# Nanobody variants against a DUF5615 domain-containing protein

The target is a DUF5615 domain-containing protein from Alphaproteobacteria.

Target sequence: MRFLLDENVAKSVCDMLIENGHEAEFVRDLLPAGSADQLVAALAEAQRSILVSHDKDFRSIAPRIPDGQRAKFRSLSMLRLMCPEFAAAGRVKHCLPFIELEFAESAKRHDTRMIVEVKKAMISIYL

Starting nanobody, numbered sequentially along the chain: DVQLVESGGGLVQPGGSLRLSCAASGRSISDFAVGWFRQAPGKAREFVVAISRSGTTVDAVSLEGRFTISRDNAKNTVYLQINSLRPEDTAVYYCASYYRRPLGGPGSYDILLYWGQGTLVTVSS

The structures and binding effects described here, however plausible, are computed rather than measured.

## CDR3 and its neighbours

Carrying I111R, the binder is probably far weaker than the starting design, which remains the current lead. Its Ile111, in CDR3, packs against target Glu102, Ile123 and Ile125 and makes a backbone hydrogen bond to Ile123. The mutant has no reliably modelled binding position, plausibly because a long, charged side chain suits these nonpolar isoleucines poorly.

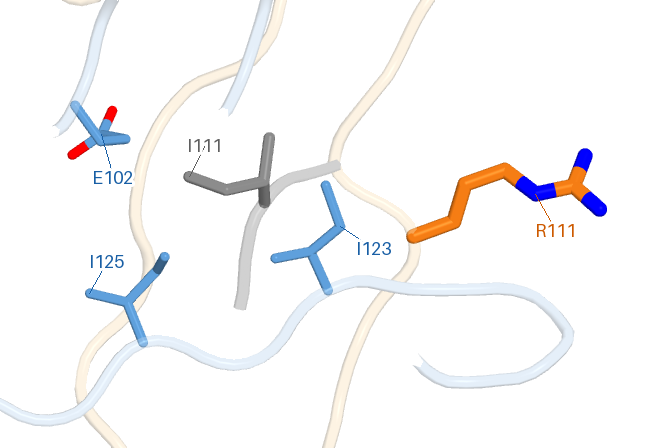
I111R laid onto the earlier design's pose, with the old side chain gray, the new one orange, and target Glu102, Ile123 and Ile125 blue. Here and below, any dashes link polar atoms that lie close in one sampled model; the discussion ignores those that don't recur across predictions.

The CDR3 pair P106R and L113E is predicted to outperform the current lead, and both changes are kept. Binder Leu113 packs on target Phe98, whereas Glu113 forms a salt bridge with target Arg91 and a hydrogen bond to His94. At binder position 106, proline only grazes target Ile65 and arginine finds no lasting partner. The glutamate's polar contacts are the likelier source of the gain, though neither change is tested alone.

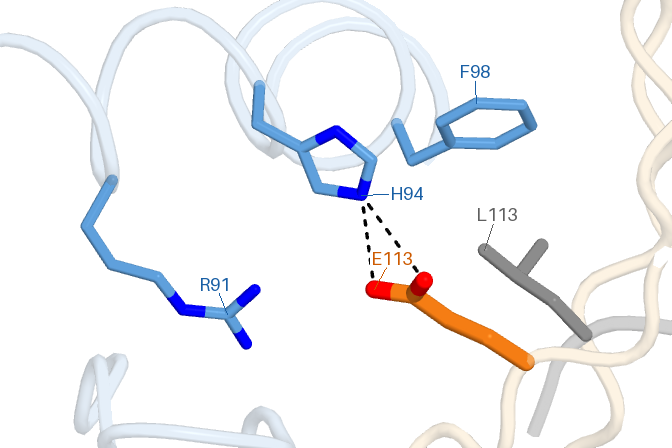
L113E beside target Arg91, His94 and Phe98.

With G35W, S108M and Y109N, the modelled binder appears to bind far less tightly, and its placement becomes uncertain. In the current lead, CDR1 Gly35 brushes target Phe98 and CDR3 Ser108 packs on target Tyr126. Binder Tyr109 packs on and hydrogen-bonds to target Glu102, and lies against Ile125, backbone bonded to backbone. Crowding by tryptophan or loss of the tyrosine ring could each be responsible.

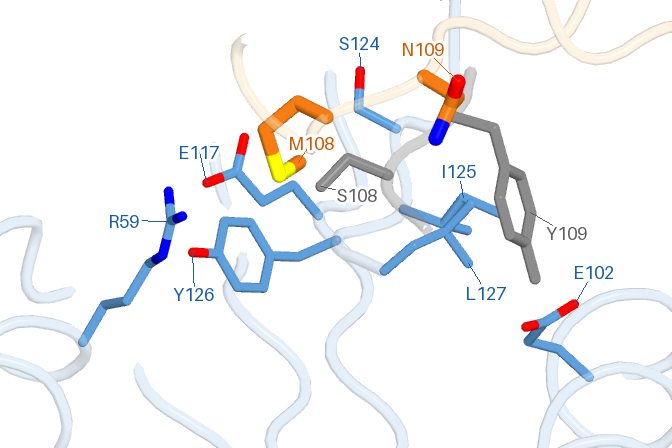
Y109N and S108M near target Glu102, Ser124, Ile125, Tyr126 and Leu127.

## CDR2 and the surrounding contacts

When introduced together, V58L and E113D are predicted to impair binding. In CDR2, Val58 packs on target Glu100 and Leu101, while leucine shifts to Pro97 and Glu100. Binder Asp113 keeps the negative charge but has no steady partner, suggesting that it is too short to reach target Arg91 and His94. The salt bridge from binder Arg100 to target Glu102 also disappears.

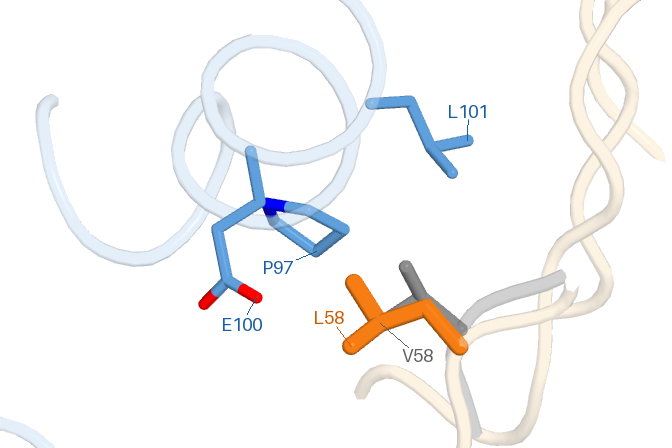
V58L beside target Pro97, Glu100 and Leu101.

In the V34T, I51F and I111Y mutant, the binder's computed hold is far weaker, with no dependable bound structure. In the current lead, CDR1 Val34 and CDR2 Ile51 scarcely reach target Phe98 and Leu101, respectively. Tyrosine at binder position 111 may be too bulky for the site beside target Ile123 and Ile125, but the other changes could also disturb the nanobody's own packing.

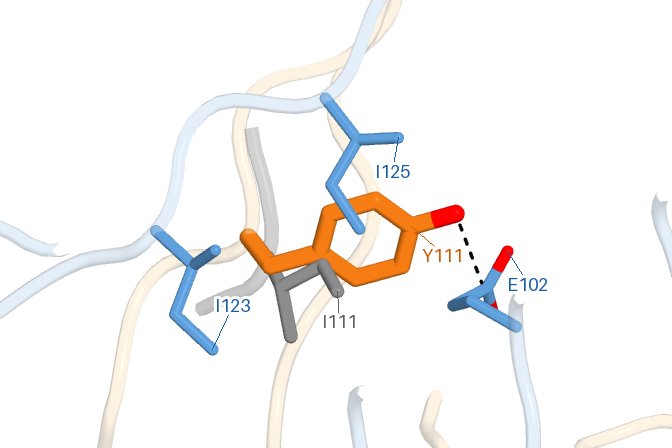
I111Y with target Glu102, Ile123 and Ile125.

When V34L, S52Y and S108F are applied, binding should weaken greatly, and again no trustworthy complex emerges. Binder Val34 is peripheral, but CDR2 Ser52 fits against target Leu101 and Glu105 and hydrogen-bonds to the latter, while binder Ser108 rests on target Tyr126. Aromatic rings may not fit where these small serines sit, although the individual effects cannot be separated.

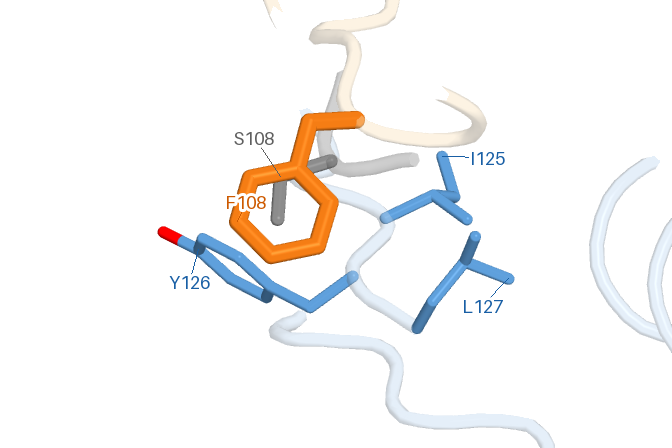
S108F near target Ile125, Tyr126 and Leu127.

Carrying T56I, the binder is probably stronger, and this mutant becomes the current lead. CDR2 Thr56 hydrogen-bonds to target Lys108. Isoleucine gives up that bond and packs across Leu101, Ala104, Glu105 and Lys108 on the target helix, while binder Ser54 gains a backbone hydrogen bond to Glu105. Even charged residues have nonpolar carbon stems, and covering this patch seems worth more than the threonine's bond.

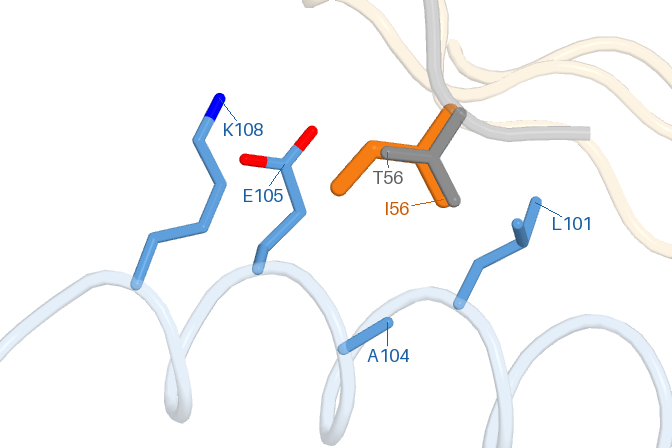
T56I against target Leu101, Ala104, Glu105 and Lys108.

The pair S54E and D110P is predicted to fall far below the current lead, with no reliable binding position. Binder Ser54 hydrogen-bonds to target Glu105 and Lys108, so a glutamate here would bring like charges together at Glu105. In CDR3, Asp110 packs on target Met122 and hydrogen-bonds to Ser124. Proline cannot make that side-chain bond and may distort the stretch that pairs with the target strand.

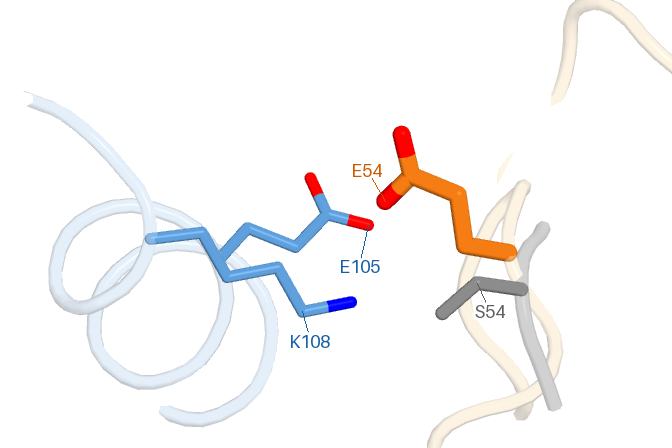
S54E beside target Glu105 and Lys108.

With I56E and L103R, the modelled binder appears to bind less tightly. Binder Glu56 forms a salt bridge with target Lys108 but abandons the packing on Leu101, Ala104 and Glu105. In CDR3, Arg103 packs on target Tyr126 as leucine does and adds a hydrogen bond to it, while binder Glu113 loses its bridge to target Arg91. The new polar bonds evidently fail to repay these losses.

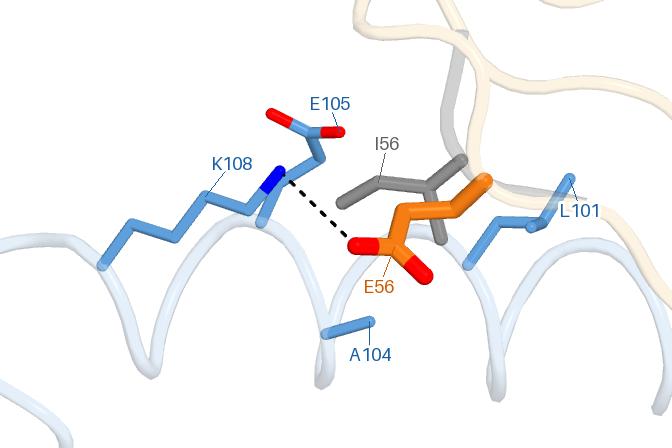
I56E with target Leu101, Ala104, Glu105 and Lys108.

## CDR3 along the target strand

When introduced into this binder, L103I and Y109H have little predicted effect on binding, and the current lead is retained. Binder Ile103 still packs on target Tyr126. Binder His109 preserves the packing and backbone bond with target Ile125 but loses the tyrosine's contacts with Glu102. That glutamate gains a salt bridge from binder Arg53, which may compensate.

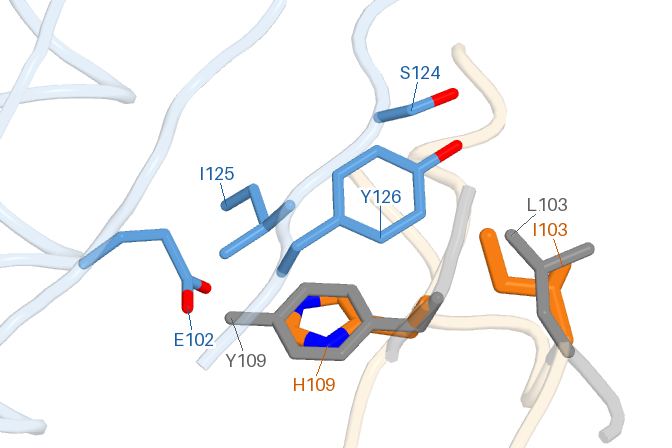
Y109H and L103I near target Glu102, Ser124, Ile125 and Tyr126.

In the Y98I and D110E mutant, the computed hold on the target is far weaker, and the binder cannot be placed with confidence. The first change removes a CDR3 aromatic ring that packs on target Phe98. The second lengthens the acid that contacts target Met122 and Ser124, which could misplace its hydrogen bond. Either might contribute.

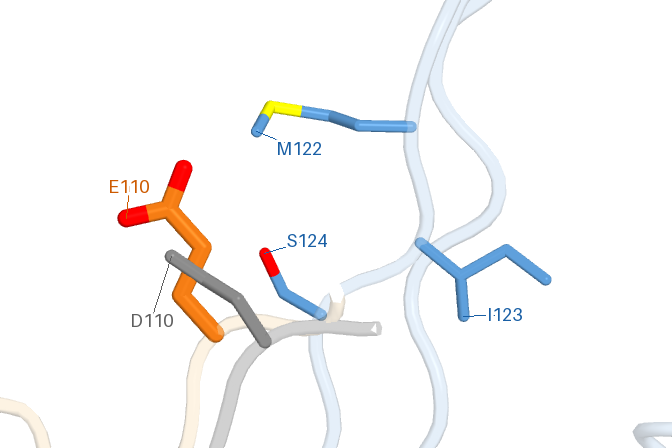
D110E beside target Met122, Ile123 and Ser124.

When G104S and I111V are applied, binding should strengthen, and both pass into the current lead. Neither glycine nor serine at CDR3 position 104 contacts the target steadily. Binder Val111 keeps the packing on target Ile123 and Ile125 and the backbone bond to Ile123, and also packs on Phe98. A better nonpolar fit is possible, as is an indirect effect of serine on the loop. The gain comes despite loss of the bridge between binder Glu113 and target Arg91.

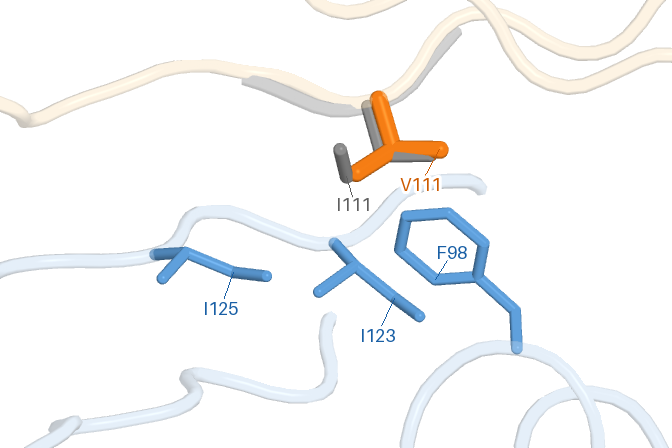
I111V with target Phe98, Ile123 and Ile125.

Carrying F32H, R53Y and V111M, the binder is probably stronger again, and all three changes are carried forward. CDR1 position 32 has no steady target contact before or after. In CDR2, Arg53 only skims target Glu105, whereas Tyr53 packs on it and hydrogen-bonds to target Arg109. Flexible Met111 keeps the binder's strand contacts and packs on target Glu102 in place of Phe98, which binder Phe37 and Ala50 now cover. The credit cannot be divided among the changes.

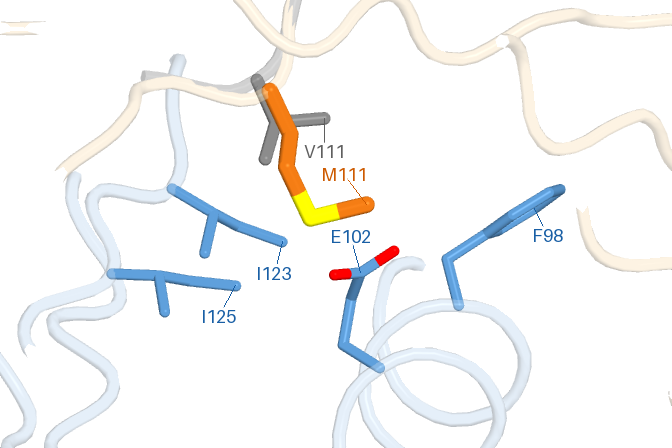
V111M among target Phe98, Glu102, Ile123 and Ile125.

## The helix face and the edges of the site

The pair G35L and Y98I is predicted to underperform the current lead. Unlike glycine, binder Leu35 packs on target Pro97, Phe98 and Leu101. Binder Ile98 still meets target Phe98 but lacks the tyrosine's hydrogen bond to His94. Nearby, binder Ala33 and Ala50 lose target Phe98 and binder Ser52 loses Leu101, though other contacts form. The added bulk seems to rearrange an already snug surface.

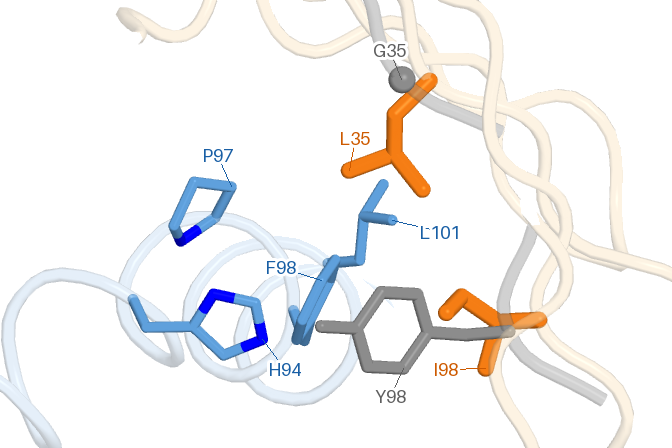
G35L and Y98I around target His94, Pro97, Phe98 and Leu101.

With I56V, Y98F and G107I, the modelled binder appears to bind far less tightly. The shorter Val56 hardly reaches the target helix patch that isoleucine covers, and binder Ser54 loses its backbone bond to target Glu105. Phenylalanine at binder position 98 keeps the packing on target Phe98 but has no hydroxyl for His94. In CDR3, Ile107 makes a backbone hydrogen bond to target Leu127, which glycine only grazes here, but this apparently cannot offset the losses.

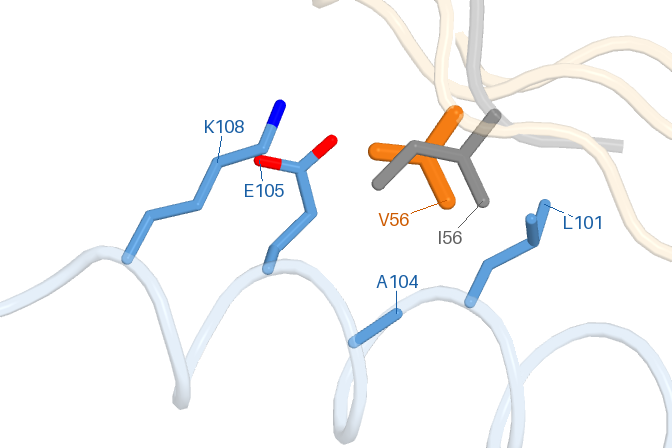
I56V facing target Leu101, Ala104, Glu105 and Lys108.

When introduced together, V58S, G105S and G107D are predicted to impair binding. In CDR3, Ser105 gains packing on target Ile65, and Asp107 packs on target Leu127 and bonds to its backbone. Binder Ser58, however, largely loses the valine's packing on target Glu100 and Leu101. That loss may outweigh the peripheral gains, and replacing two glycines could also strain the loop.

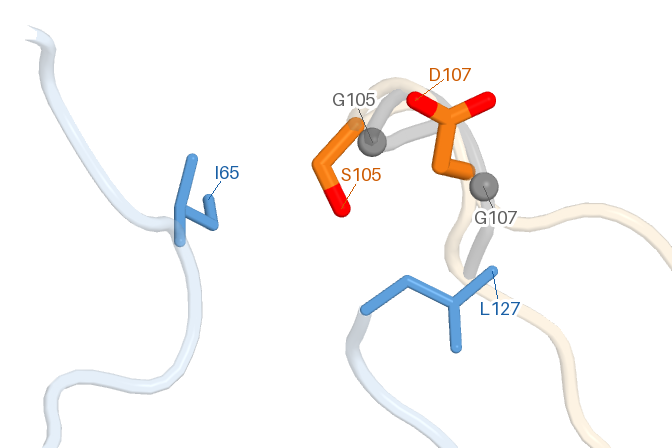
G107D and G105S near target Ile65 and Leu127.

In the Y53F and D110W mutant, the computed hold is far weaker. Binder Phe53 still packs on target Glu105 but cannot hydrogen-bond to Arg109. Likewise, binder Trp110 packs on target Met122 but loses the bond to Ser124. Binder Leu103 also comes away from target Tyr126. Packing alone seems a poor substitute for these polar contacts.

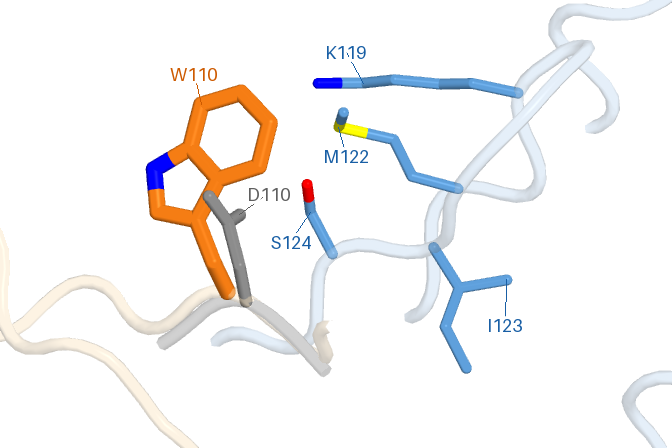
D110W beside target Lys119, Met122, Ile123 and Ser124.

When G107Y and M111I are applied, binding should weaken. Binder Tyr107 gains a backbone bond to target Leu127. Binder Ile111 keeps the strand contacts but packs on target Phe98 instead of Glu102. Meanwhile, binder Phe37 and Ala50 lose Phe98, and binder Ser54 loses its backbone bond to target Glu105. This suggests that the binder sits less well on the helix, though either change could be the cause.

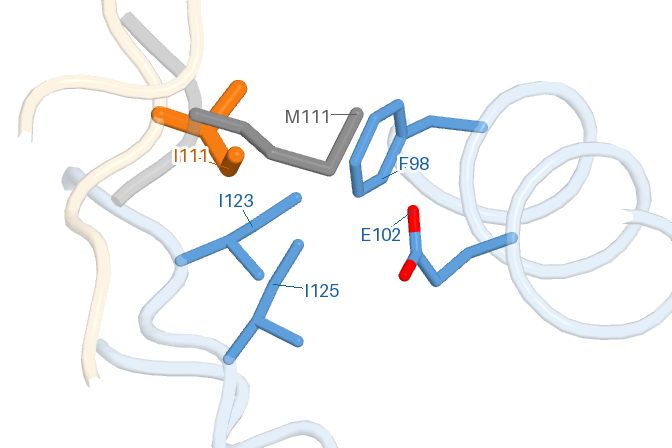
M111I with target Phe98, Glu102, Ile123 and Ile125.

## The interface as a whole

The best design combines F32H, R53Y, T56I, G104S, P106R, I111M and L113E. Its interface is modelled with confidence, and it is predicted to bind far better than the starting nanobody.

Final sequence: DVQLVESGGGLVQPGGSLRLSCAASGRSISDHAVGWFRQAPGKAREFVVAISYSGITVDAVSLEGRFTISRDNAKNTVYLQINSLRPEDTAVYYCASYYRRPLSGRGSYDMLEYWGQGTLVTVSS

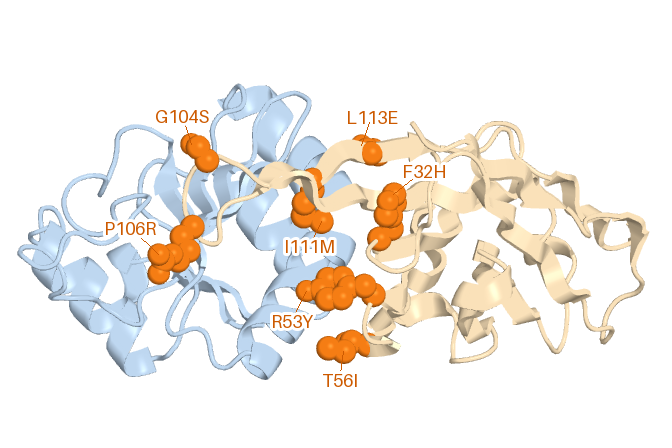
The final complex, with the target pale blue, the binder pale orange, and side chains that differ from the start as orange spheres.

On the target's helical face, the predictions favor close nonpolar packing. Binder Ile56 and Val58 cover the area around target Leu101, while binder Ala33, Phe37, Ala50 and Tyr98 surround target Phe98. The clearest evidence is for isoleucine at position 56, whose gain is seen in isolation. Small residues at binder positions 35, 52 and 54 appear to suit the close approach. Polar groups with the right reach border this packing: binder Ser52 and Ser54 meet target Glu105, Tyr53 meets Arg109, and Tyr98 and Glu113 meet His94.

Along the target strand, the predictions favor backbone pairing from binder positions 109 and 111 to target Ile125 and Ile123. Position 109 accepts tyrosine or, in one combination, histidine. Position 110 appears to need aspartate to bond with target Ser124, and position 111 suits a nonpolar, nonaromatic side chain, methionine in the best design.

The predictions argue against arginine at binder position 111 and, less directly because the changes come in groups, against bulk at 35, 52, 108 and 111, shorter side chains at 56, 58 and 113, and replacing Tyr98, Gly107 or Asp110. They also discourage giving up broad helix packing for a new salt bridge or a peripheral backbone bond.